The target was a DUF771 domain-containing protein from Lactobacillaceae.

Target sequence: MSVLLEILKSATPAERQEAAKMLKPYLTVEEKPQKPLRFLSTKEFKARLPRQKNEAWIRDVLLEREPILKQWVYGLHGGKGVKVRFDPAAVDWVLEHRHEIDWRG

Starting nanobody (VHH), numbered sequentially along the chain: DVQLVESGGGLVQAGGSLRVSCAASGRSARYIPIGWFRQAPGKEREFVAAIMSGRDITYYADSVKGRFTISRDSAKNTVYLQMNSLKPEDTAVYYCAADVGGGPGEKTSESDYNYWGQGTQVTVSS

The predicted pose of the binder on its target:
């Protein structure tokens, strides 16, 4: 961590931009110009669905049936200790398309 | 399935402006990340600009930043690339591309996209 900070402090603007790109998957949200985006846990996302589904179904069935949702799901393959987080836009999409989603299983 | 159709290409004088369009069709067409790439004769296809879904975060290649603007009209399922201050080196076939099923994040590489349009020719004369 301290070595990374030293590299960033000495970097040109272009190098800092490249480093920011590399770090972005490990950070939650970039600097906000507006109201902070509040990501949802899987449990919170589950609570917002129009159907009663457990967390495993959400991860293993919903995201495979509706892969477009993956663009709003952070940390899905992030390894141990990385929490899965949902951009609220995923809820908006599900609610808008709820009649098109296959809820079986 | 997503289908992408580019339009709006043509011949324009250097210093001029042109807007190309990417019409997307499909179930969730207005919610997918769209990128623009271009390929000049004898060259590799290169990234130009991209617009992400949800919050419409945009990215630009350094060579076009400040001159090109990408935008989305969700009502028409169309992504636009407004190209201003055009130069002869902007001459290329412009392709739009879509990423369906990819994760979050910046999408500035060809490998980030799995659906491609047919391309539209832009020619900038000196």
């Amino acid at each position: 961590m301290s070595v990374l900070l030293e590299i960033l402090k000495s970097a040109t603007p272009a190098e800092r931009q490249e480093a920011a790109k590399m770090l972005k998957p490990y950070l939650t949200v970039e600097e906000k110009p507006q109201k902070p985006l509040r990501f949802l846990s899987t449990k919170e996302f589950k609570a917002r669905l129009p159907r009663q589904k457990n967390e495993a179904w959400i991860r293993d069935v919903l995201l495979e049936r509706e892969p477009i949702l993956k663009q709003w799901v952070y940390g899905l393959h992030g390894g141990k200790g990385v929490k899965v987080r949902f951009d609220p836009a995923a809820v908006d999409w599900v609610l808008e398309h709820r009649h098109e989603i296959d809820w079986r299983g | 399935d997503v289908q992408l159709v580019e339009s709006g290409g043509g011949l324009v004088q250097a210093g001029g402006s042109l807007r190309v369009s990417c019409a997307a069709s499909g179930r969730s067409a207005r919610y997918i990340p769209i990128g623009w790439f271009r390929q000049a004769p004898g060259k590799e296809r290169e990234f130009v600009a991209a617009i992400m879904s949800g919050r419409d975060i945009t990215y630009y290649a350094d060579s076009v930043k400040g001159r090109f603007t990408i935008s989305r009209d969700s009502a028409k399922n169309t992504v636009y690339l407004q190209m201003n201050s055009l130069k002869p080196e902007d001459t290329a076939v412009y392709y739009c591309a879509a990423d369906v099923g990819g994760g979050p994040g910046e999408k500035t590489s060809e490998s980030d996209y799995n659906y491609w349009g047919q391309g539209t020719q832009v020619t900038v004369s000196s």

All structures and binding effects here were computed rather than measured, so treat them as plausible guesses.

The first candidate, bearing R30K+Y31N in CDR1, was predicted to fall far short of the starting design, which remained the reference. Binder R30 had formed a salt bridge with target E96. Y31 had rested against target W72, W93, E96 and H97, hydrogen bonding to E96 and making a backbone hydrogen bond with Q71. The variant could not be placed reliably on the target, and the loss could not be assigned to either edit.

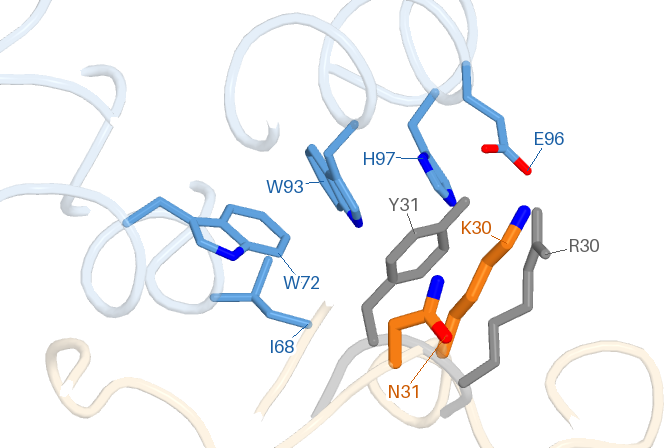
R30K+Y31N laid onto the earlier pose, with old side chains gray, new ones orange, and target I68, W72, W93, E96 and H97 blue. These views use one predicted model apiece and draw its polar contacts as dashes; the discussion ignores those that don't recur across predictions.

With G101R in CDR3, binding was expected to decrease relative to the reference. The glycine had only grazed target P67 and K70, and the arginine variant had no dependable binding pose. A long, charged side chain may have been hard to fit there, or the loop may have needed glycine's flexibility.

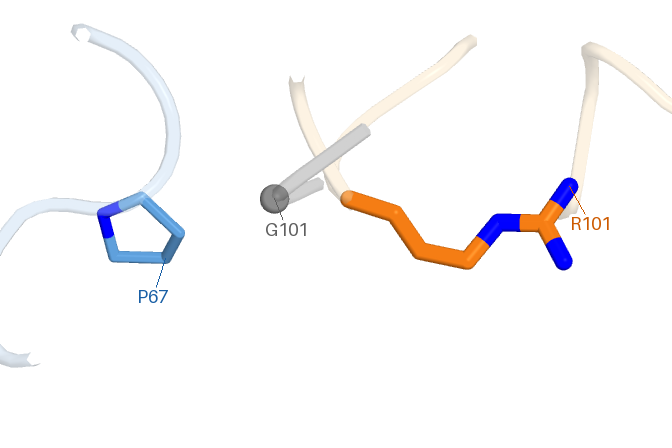
G101R beside target P67.

R30H disfavored binding in the prediction. It removed the arginine that paired with target E96, and the binder's placement became uncertain. Histidine is shorter and mostly uncharged, so it probably gave up the salt bridge without offering anything in return.

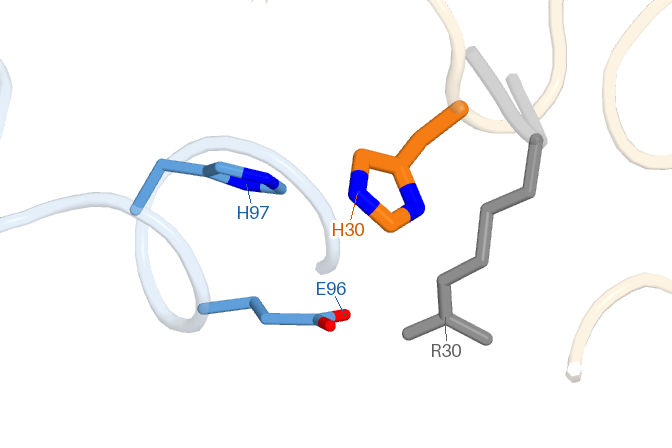
R30H laid onto the earlier pose, near target E96 and H97.

S28Y+G54P was worth a look, because it greatly improved predicted binding. In CDR1, S28 had touched and hydrogen bonded to target W93, whereas the tyrosine lay against I68 and W93 and hydrogen bonded to E66. In CDR2, G54 had lacked a stable contact, whereas the proline met target W72 and A89, and neighboring binder S53 gained a backbone hydrogen bond to W72. Both edits plausibly covered more hydrophobic surface, though their shares could not be separated. This candidate became the reference.

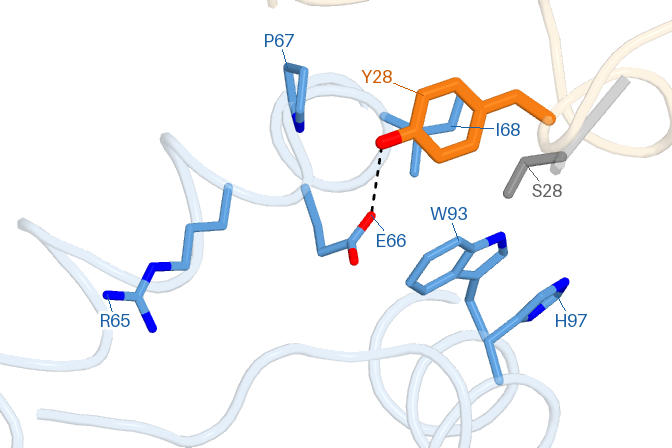
S28Y among target R65, E66, P67, I68, W93 and H97.

The binder bearing Y31S+V100T was predicted to perform about like the reference and was not kept. S31 retained the backbone hydrogen bond with target Q71, but exchanged the ring's packing and its bond to E96 for a hydrogen bond to W93. In CDR3, V100 had brushed target P67, while T100 bonded to I68 backbone to backbone. Either the tyrosine ring was dispensable or the new bonds made up for it.

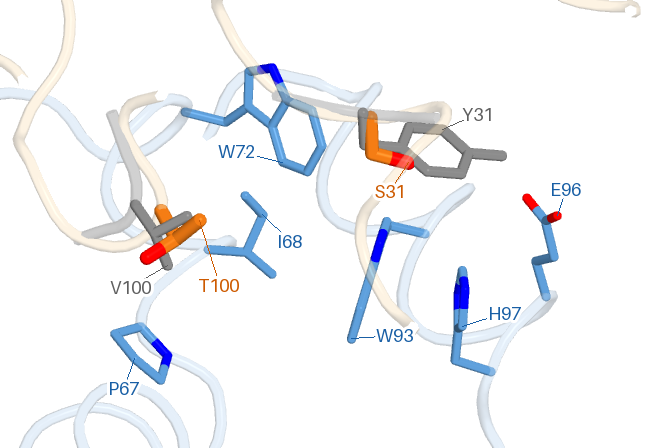
Y31S+V100T with target P67, I68, W72, W93, E96 and H97.

Once P54I+G103E was introduced, binding was expected to drop sharply. I54 still touched target W72 but no longer A89. In CDR3, G103 had skimmed target K70 and Q71, while the glutamate contacted and hydrogen bonded to H77. Binder S53 swapped its backbone bond to target W72 for a hydrogen bond to Q71, and binder P33 came off Q71. The new contacts apparently did not repay this rearrangement, whichever edit caused it.

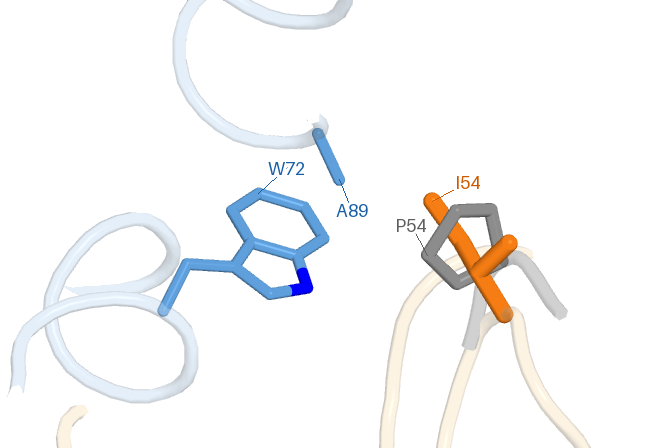
P54I next to target W72 and A89.

R30P in CDR1 favored binding in the prediction and was carried into the reference. The contacts did not explain why: proline had no lasting target partner, the salt bridge to E96 vanished, and binder Y31 and I32 lost their packing against target W72 and I68, respectively. Proline restricts the backbone, so it may have steadied a useful loop shape in a way histidine could not.

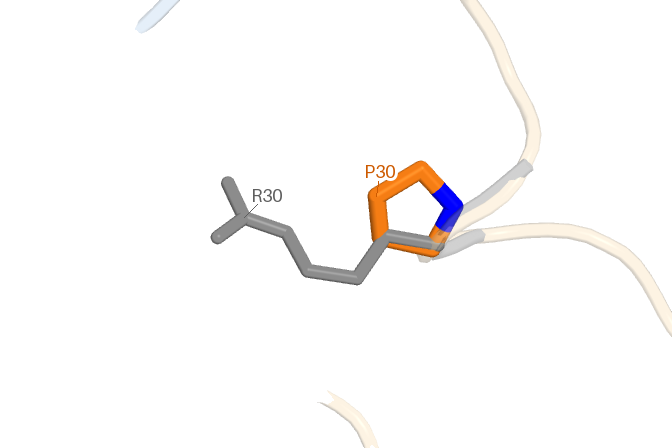
R30P with the old binder laid onto the new pose and no target residue close enough to draw.

Y31L+G101Y deserved a look, because it severely impaired predicted binding. In the reference, binder Y31 lay against target I68, W93 and H97 and bonded with Q71 and E96, while G101 hardly reached P67 and K70. No trustworthy pose emerged for the variant. The earlier G101R result made bulk at 101 a suspect, but the leucine could also have contributed.

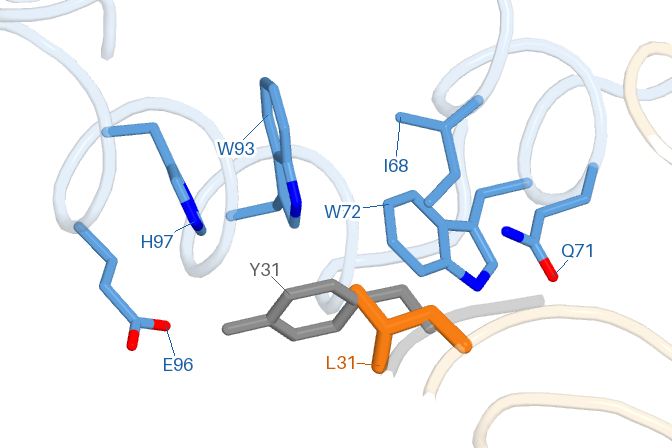
Y31L with target I68, Q71, W72, W93, E96 and H97.

The candidate carrying P33N+P104L underperformed the reference by a wide computed margin. Binder P33 in CDR1 had leaned on target Q71, and P104 in CDR3 on Q71, V73 and Y74. Without them the model found no convincing arrangement of the complex. These prolines may have supplied both a close fit and loop rigidity, although neither was tested alone.

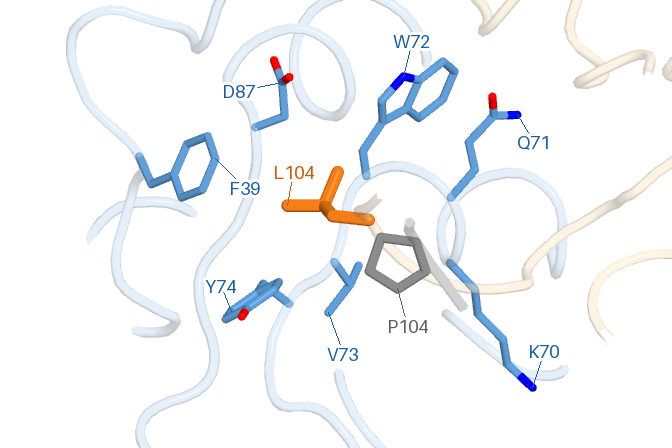
P104L with target F39, K70, Q71, W72, V73, Y74 and D87.

With G101F alone, binding was expected to fall far below the reference. Where glycine had made only glancing contact, the ring settled on target P67 and I68. Meanwhile, binder Y28 lost its hydrogen bond to target E66 and its packing against P67 and W93. The two aromatics seemed to compete for one patch, which illustrates how a new contact can cost a better one.

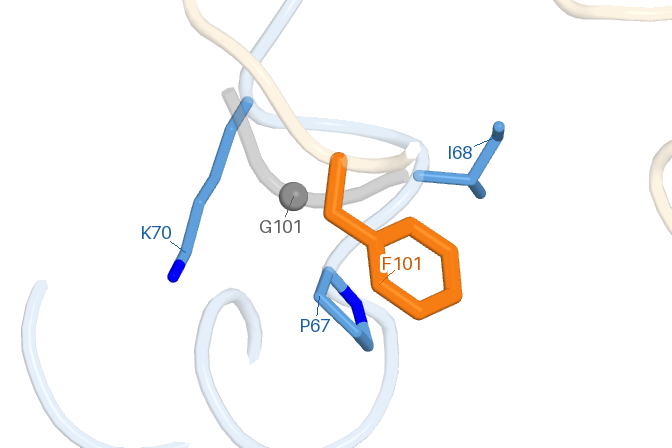
G101F beside target P67, I68 and K70.

Y31V in CDR1 favored modelled binding and joined the reference. Valine gave up the tyrosine's contacts with target E96 and H97, kept I68, W93 and the backbone bond with Q71, and added W72. Binder V100 also came to rest on target P67. A compact, branched hydrophobic side chain probably fitted this tryptophan-lined patch more snugly than the long ring.

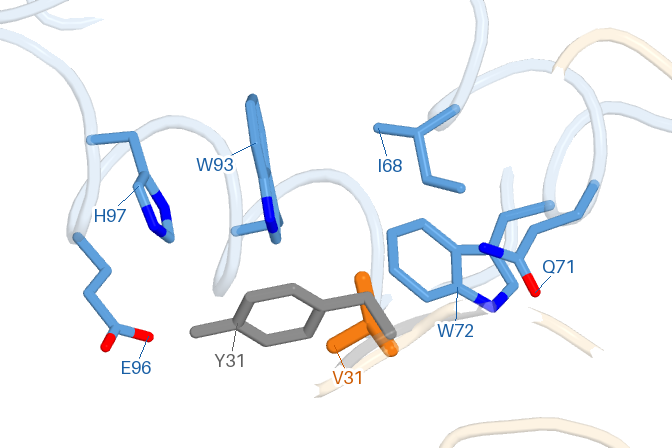
Y31V among target I68, Q71, W72, W93, E96 and H97.

S53H in CDR2 merited attention, because it weakened predicted binding. Histidine preserved the serine's backbone hydrogen bond to target W72, but adjacent binder P54 lost its contact with that tryptophan. The small serine may have mattered by leaving its neighbor room to approach.

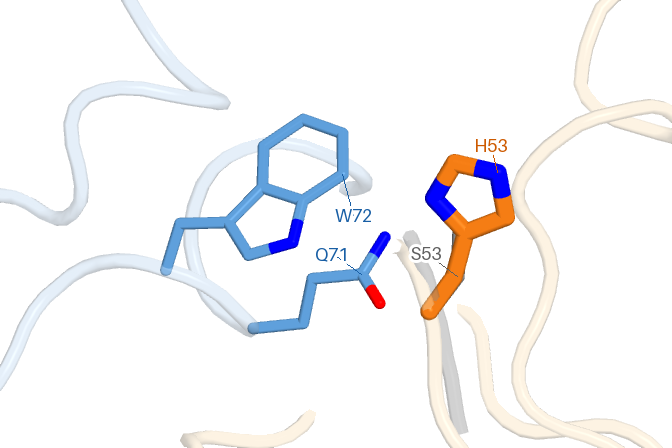
S53H near target Q71 and W72.

The binder bearing D99I in CDR3 was predicted to roughly match the reference and was not adopted. Aspartate and isoleucine alike only brushed target I68, and binder V31 lost its packing on that residue. Such a small response to replacing a charge with a hydrophobic group suggested that position 99 was peripheral.

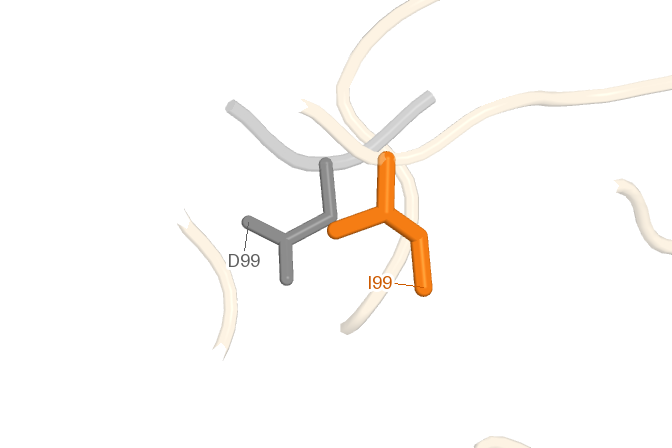
D99I, with no target residue near enough to be shown.

With Y28L, binding was expected to decrease steeply. Leucine held on to target I68 but lost the tyrosine's contacts with P67 and W93 and its hydrogen bond to E66. Binder V100 also slipped off target P67. Hydrophobic character alone seemed insufficient here, and this single edit pointed to the value of tyrosine's broad ring and hydroxyl.

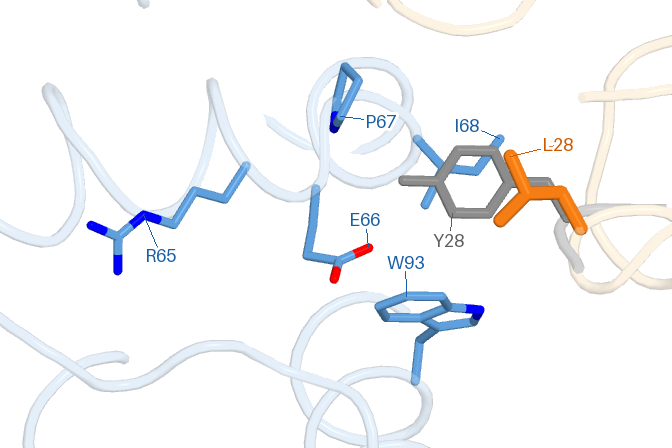
Y28L with target R65, E66, P67, I68 and W93.

R55Q in CDR2 disfavored computed binding. Arginine had lain along target L37 and formed a salt bridge with D87, whereas glutamine scarcely reached D87. The shorter, neutral side chain presumably lacked both the length for the leucine and the charge for the aspartate.

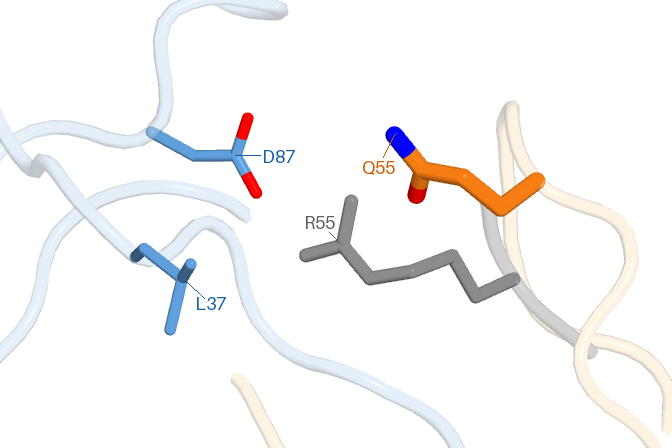
R55Q beside target L37 and D87.

R27L+Y28Q was worth examining, because it strongly impaired predicted binding. Binder R27 had formed salt bridges with target E66 and E100, while Y28 had bonded to E66 and covered P67, I68 and W93. The variant's pose was too uncertain to read contacts from. Losing the tyrosine might have been enough, given Y28L, so the cost of R27L itself remained unknown.

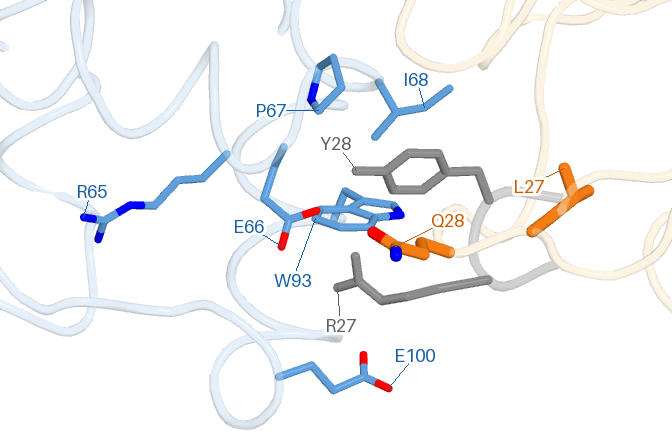
R27L+Y28Q laid onto the earlier pose, with target R65, E66, P67, I68, W93 and E100.

The candidate with P30R+I32A in CDR1 performed much like the reference in the prediction and was not kept. R30 restored the salt bridge to target E96, while A32 only grazed target I68, which I32 again rested against in this reference. Binder Y28 lost contact with target P67, and binder P54 with target W72. Gains and losses may have cancelled, but the paired edits left that unresolved.

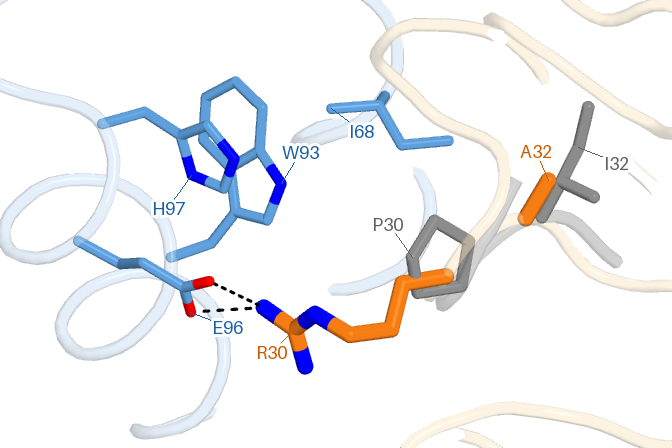
P30R+I32A with target I68, W93, E96 and H97.

The best design overall carried S28Y+R30P+Y31V+G54P. It was predicted to bind far better than the start, with a confidently modelled interface.

Final sequence: DVQLVESGGGLVQAGGSLRVSCAASGRYAPVIPIGWFRQAPGKEREFVAAIMSPRDITYYADSVKGRFTISRDSAKNTVYLQMNSLKPEDTAVYYCAADVGGGPGEKTSESDYNYWGQGTQVTVSS

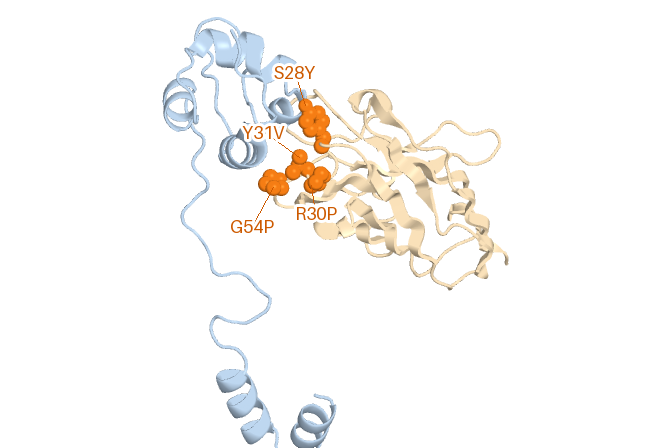
The whole final complex, with the target pale blue, the binder pale orange and side chains that differ from the start as orange spheres.

For this target, the predictions favored a binder that covered the hydrophobic surface around target P67, I68, W72 and W93 and met the acidic residues at its edges. The clearest preferences were in CDR1: tyrosine at binder 28, combining ring packing with a hydrogen bond to target E66, and compact valine at 31. Proline was favored at 30 despite having no stable contact. In CDR2, the preferred arrangement was a small serine at 53, proline at 54 against target W72 and A89, and arginine at 55 reaching target L37 and D87.

The best design also kept binder R27 paired with target E66 and E100, I32 on target I68, V100 on target P67, and P33, P104 and the G102 backbone around target Q71. Support for binder R27, P33, P54 and P104 came only from contacts and paired edits, and G102 was never varied. The predictions argued against large side chains in place of binder G101, leucine at 28, histidine at 30 or 53, and neutral glutamine at 55. They favored protecting the fit of Y28 and P54 over adding contacts that disturbed it.